The target is a bacterial response regulator CheY-like receiver domain.

Target sequence: MIKTIFSQNECNTRLQDILPKRKNGMKREILVVDDEETIRYLFLNLFSESLYDVHTAGNAPEALQILKNNAIQVIFLDLKLFGMNGIALCRQIRQTTPLAIIHAITGWAALFDIEECRGAGFDDYFVKPLDMDLIALTVQESFKKLDRWKRH

Starting minibinder sequence: MTEKERRIAKLEYRLDAFEDMLENQQAKARHVASSPAFAEKMAPDGPLAQQFRDKINFLQAKIEETKEELRQARAA

Predicted structure:
Amino acid sequence: MIKTIFSQNECNTRLQDILPKRKNGMKREILVVDDEETIRYLFLNLFSESLYDVHTAGNAPEALQILKNNAIQVIFLDLKLFGMNGIALCRQIRQTTPLAIIHAITGWAALFDIEECRGAGFDDYFVKPLDMDLIALTVQESFKKLDRWKRH
Amino acid sequence: MTEKERRIAKLEYRLDAFEDMLENQQAKARHVASSPAFAEKMAPDGPLAQQFRDKINFLQAKIEETKEELRQARAA
Repeated sequence: MIKTIFSQNECNTRLQDILPKRKNGMKREILVVDDEETIRYLFLNLFSESLYDVHTAGNAPEALQILKNNAIQVIFLDLKLFGMNGIALCRQIRQTTPLAIIHAITGWAALFDIEECRGAGFDDYFVKPLDMDLIALTVQESFKKLDRWKRH
Repeated sequence: MTEKERRIAKLEYRLDAFEDMLENQQAKARHVASSPAFAEKMAPDGPLAQQFRDKINFLQAKIEETKEELRQARAA
């Protein structure tokens, strides 16, 4: 069935009418911050051809630049991004986006620092190696949660 | 606050943090196990079930360790 394609583009389209209010503005953008290319590739591949747009960053400056230019509210963040950098980055993101859903990606050693992680405001923790089906479920549930917050 | 009181407060905060994470991960495991999409992975010997068990066991061990440290600090 091709009903979805026709319903999106049946109206007379002007350039300013292509903007979010015609395409209905819920962009489902995700940021993955991990210095391992393999992790970034897994997320890009999982959401390939989906309605989700995945942004990747290998370090904190890249992540902050992406966040500055995009309205991203679902983030996966590696805690071992040069030691405590992932925790510091989470705190910084919280200052500008307090309602963002930020999921930690971690190895077992990083769970030793649980009290700092709790204080940083992570929403959930995913221990490597990642189960990508669980990641997909988590993303769907994260956006359902965000949709409910917007309706208050 | 005394040094003893600071030590106890630090251990209580750490214990609360580990207990909160344990409860969250146990609830997540039950939620995932109830999903038909994860039935094979969450079978008793499935790989995702094993990941949850390992995480829960780690957290339980840290909780018991922290409880023992707290008991010793209170008794000192």

All structures and outcomes here reflect how a predictive model sees the interface, and none comes from a laboratory measurement.

The first mutant, D54G, removes a side chain in the binder's second helix that rests against the target's W108. Computed binding is about the same, and the starting design stays the parent. G54 only grazes W108, and binder F58 loses its contact with that ring too, which suggests that neither contact contributes much here.

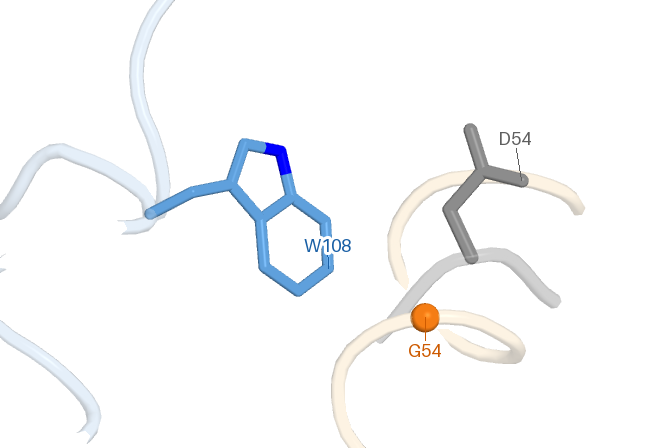
D54G beside target W108, with the old side chain in gray, the new one in orange and target residues in blue. These views use one predicted model apiece and draw its polar contacts as dashes; some don't hold up in repeat predictions, and the text doesn't count them.

N24Q lengthens an amide in the binder's first helix that has no consistent partner on the target. Computed binding goes up, and this mutant becomes the parent. Q24 also finds no consistent partner, so the contacts do not explain the gain.

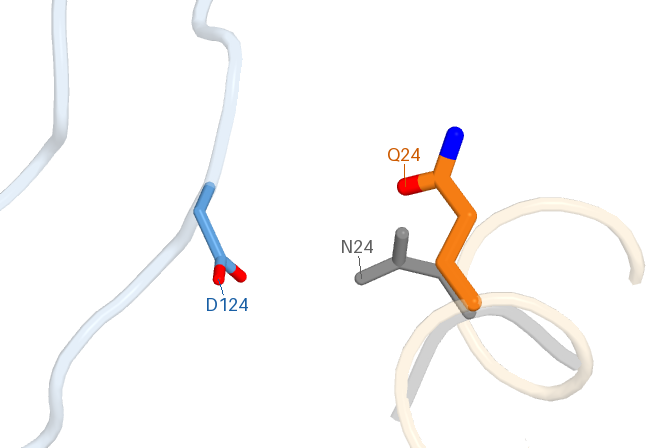
N24Q near target D124.

K28M + K55E replaces a lysine in each helix. Binder K28 forms a salt bridge with target D124, while K55 lies against the target's W108 and V127 and hydrogen-bonds to its Y125 backbone. The calculation strongly disfavors the pair. M28 touches target F126 instead, and E55 keeps only the packing. Target D124 gains a contact with binder Q24 but loses its hydrogen bond from Q25. The missing salt bridge and an acid beside nonpolar residues are both plausible causes.

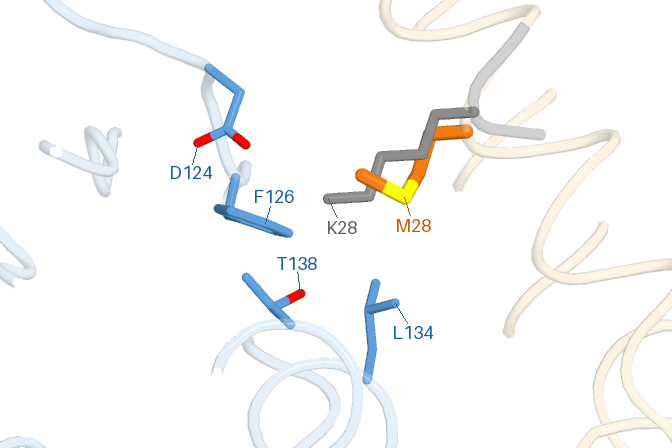
K28M with target D124, F126, L134 and T138.

F38Y adds a hydroxyl to a ring in the binder's loop that sits against target D133, L134 and L137. Computed binding falls sharply. The model cannot place this mutant reliably, leaving no new contacts to read. Perhaps the leucine-lined patch has little room for an added polar group.

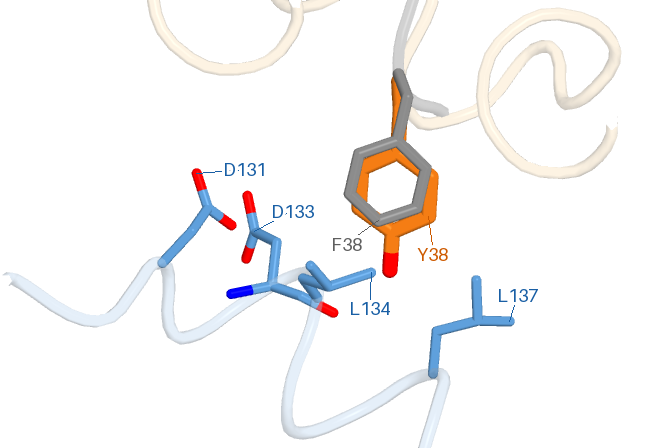
F38Y laid onto the parent's pose, with target D131, D133, L134 and L137.

In the second helix, L48F puts an aromatic ring in place of a leucine that touches target D131 and L134. This edit is heavily disfavored by the calculation. No trustworthy arrangement of the complex emerges, though the larger, stiffer side chain may simply be too bulky for the site.

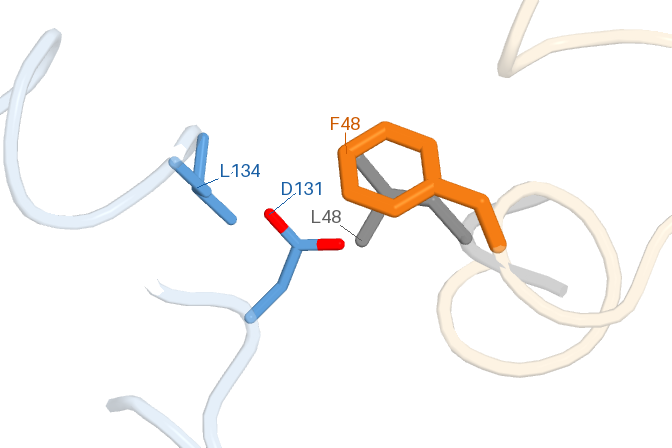
L48F overlaid on the parent's pose, with target D131 and L134.

K55F replaces the lysine that lies along target W108 and V127 and bonds to the Y125 backbone. Computed binding rises, making this the new parent. F55 gives up the hydrogen bond and settles among target L111, I114, Y125 and V127, a nonpolar surface that probably suits a ring better than a charge. Among other shifts, binder K28 now bonds to the Y125 backbone, which may offset the lost bond.

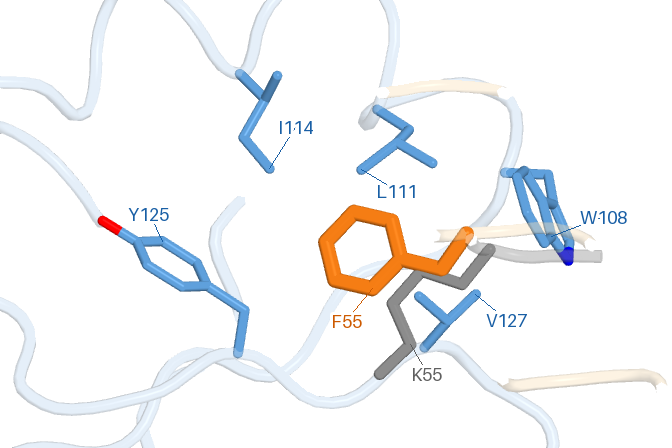
K55F with target W108, L111, I114, Y125 and V127.

M21A + K62R trims a first-helix methionine that touches target I114 and Y125, and changes a second-helix lysine with no stable contact in the parent. The calculation favors the pair, and both edits are carried forward. A21 just brushes I114, while R62 rests on target F112, and binder R14 gains a hydrogen bond to the F112 backbone. Arginine's flat end may suit the aromatic ring, or alanine may ease crowding near binder F55, but this mutant cannot separate the two.

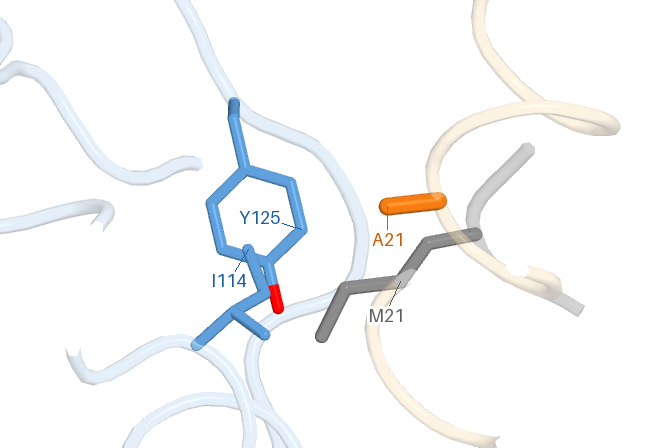
M21A with target I114 and Y125.

F18L + Q51N shrinks a side chain in each helix. Binder F18 contacts target F112 and I114, and Q51 hydrogen-bonds to the backbone of target P129. Computed binding holds roughly level, so the parent stays. L18 retains only I114, N51 bonds to the backbone of target V127 instead, and binder L48 and F52 pick up target L134. Gains and losses may roughly cancel.

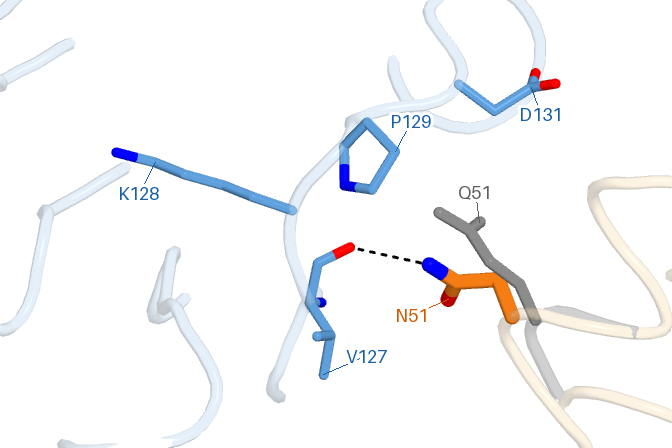
Q51N with target V127, K128, P129 and D131.

In the binder's loop, K41M removes the charge of a lysine that forms salt bridges with target D131 and D133. The result is a steep drop in computed binding, with no dependable placement of the binder. Methionine is close to lysine in size, so the missing positive charge beside the two acids is the likely cause.

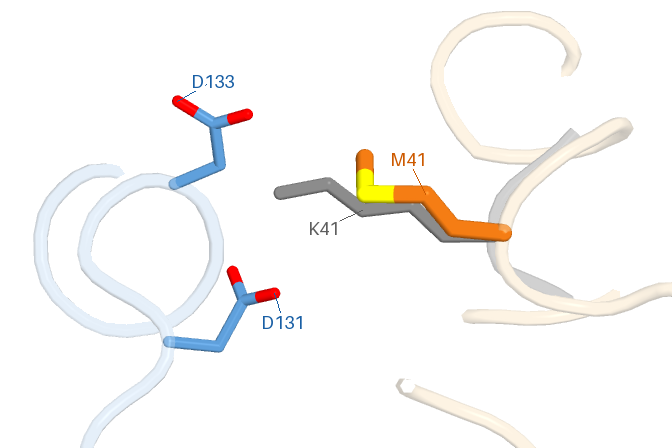
K41M laid onto the parent's pose, with target D131 and D133.

K28N puts a short, neutral amide where lysine pairs with target D124 and bonds to the Y125 backbone. Computed binding goes far down, and the model settles on no clear complex. Asparagine has neither the charge nor the reach of lysine. Together with the earlier mutant containing K28M, this suggests that the salt bridge matters.

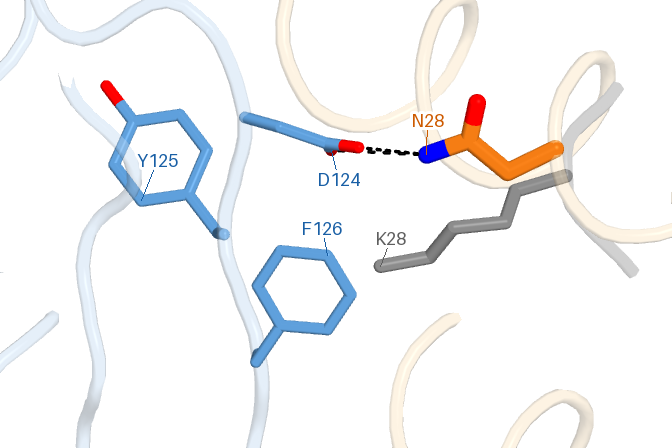
K28N with target D124, Y125 and F126.

A17S + K41R changes a first-helix alanine tucked against target I114, E115 and R118, along with the loop lysine that bridges target D131 and D133. The calculation shows no clear preference, and the parent is kept. S17 preserves the packing and adds a hydrogen bond to R118, while R41 maintains both salt bridges. Set beside K41M, this suggests that position 41 needs a positive charge more than a particular shape.

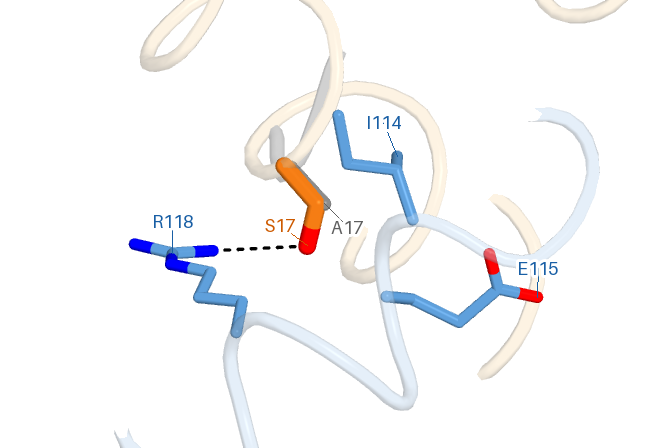
A17S with target I114, E115 and R118.

R14Y + F58L alters both helices. Binder R14 forms a salt bridge with target E115 and bonds to the F112 backbone, while F58 lies against target W108, L111 and F112. Computed binding goes down. Y14 still touches E115 but makes neither polar interaction, and L58 no longer reaches F112. Either loss could account for the decline.

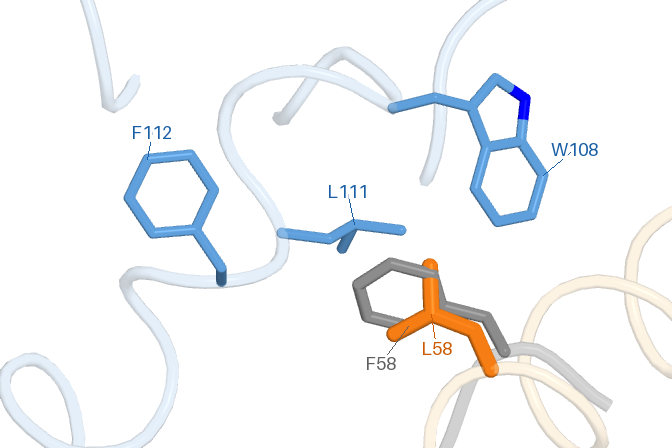
F58L with target W108, L111 and F112.

Y13V + R62K replaces the first-helix tyrosine resting on target E115 and the arginine resting on target F112. The calculation disfavors this mutant. V13 leaves E115 and only skims target R118, whereas K62 still contacts F112. The loss of tyrosine's broad surface is the more visible explanation, although lysine may also cover F112 less well than arginine.

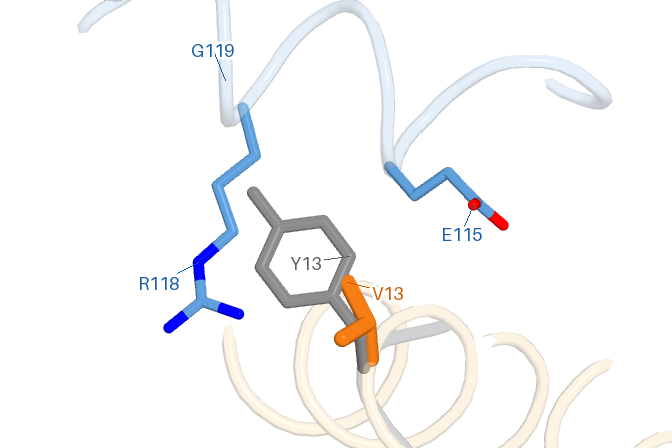
Y13V with target E115, R118 and G119.

Q24I brings a branched, nonpolar side chain to a position where the parent's glutamine now touches target D124 and bonds to the D123 backbone. Computed binding is essentially unchanged, and Q24 stays. I24 makes only glancing contact with both acids, while binder A21 gains contact with target Y125. The glutamine's hydrogen bond therefore seems dispensable.

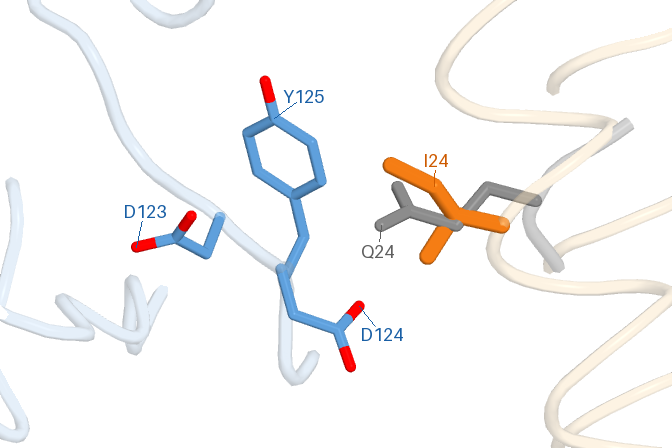
Q24I with target D123, D124 and Y125.

R14N + Q25Y edits two polar residues in the first helix: R14 engages target E115 and the F112 backbone, and Q25 hydrogen-bonds to target D124. Computed binding drops by a large margin. N14 merely touches E115, and Y25 sits loosely by target Y125 and V127. Binder K28 also loses its packing against D124, as does F55 against Y125. Lost polar bonds and disturbance from the bulky tyrosine may both contribute.

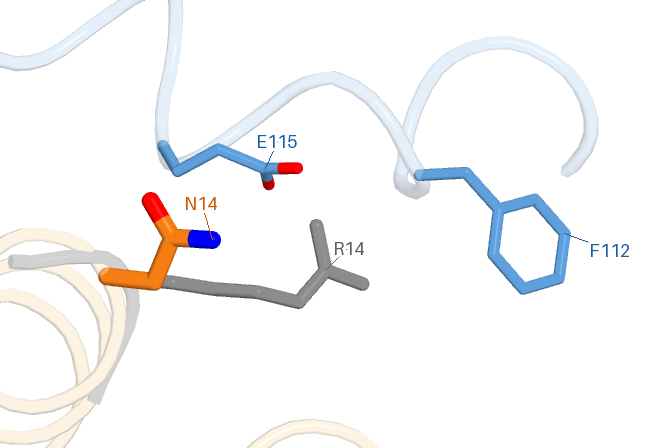
R14N with target F112 and E115.

F38Y + F55I changes the loop ring that meets target D133, L134 and L137, and the helix ring that now meets target W108, L111, Y125 and V127. The combination is strongly disfavored by the calculation. Y38 bonds to the D133 backbone but leaves L134, and I55 loses L111 and Y125. Reduced nonpolar packing is a likely reason, but F38Y was already very costly alone, so the share due to F55I is unknown.

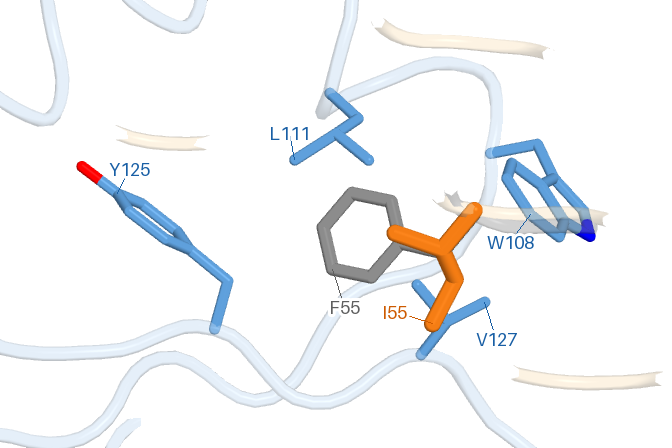
F55I with target W108, L111, Y125 and V127.

The best design of the series carries M21A + N24Q + K55F + K62R. Its computed binding is far above that of the start, and its interface is predicted with confidence.

Final sequence: MTEKERRIAKLEYRLDAFEDALEQQQAKARHVASSPAFAEKMAPDGPLAQQFRDFINFLQARIEETKEELRQARAA

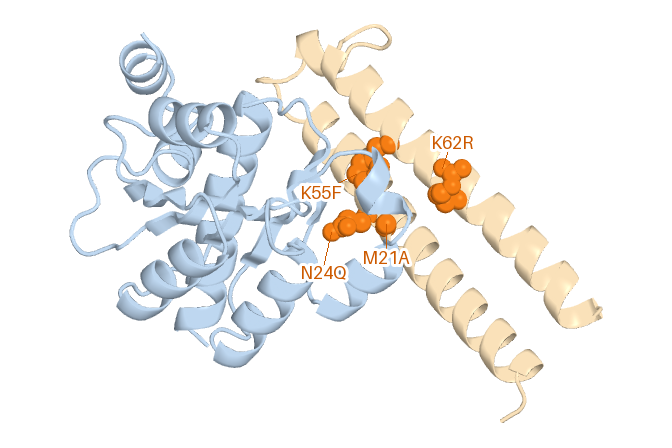
The final complex, with the target in pale blue, the binder in pale orange and side chains that differ from the start as orange spheres.

Against this target, the predictions favor nonpolar packing supported by well-placed positive charges. Phenylalanine at binder position 55 covers the target's W108, L111, Y125 and V127, with binder F58 and R62 extending the contact to target F112. In the binder's loop, F38 covers a second patch at target L134 and L137. The target's acids are best met by long basic side chains: K28 for D124, lysine or arginine at 41 for D131 and D133, and probably R14 for E115.

At binder position 24, glutamine is preferred to asparagine, and isoleucine does about as well as glutamine. The case for binder Y13, A21, Q25, F58 and R62, as for R14, rests on paired edits, while positions 17, 18, 51 and 54 tolerate the changes tried. The calculation argues most clearly against neutralizing position 28 or 41, adding a hydroxyl to F38, or putting phenylalanine at 48.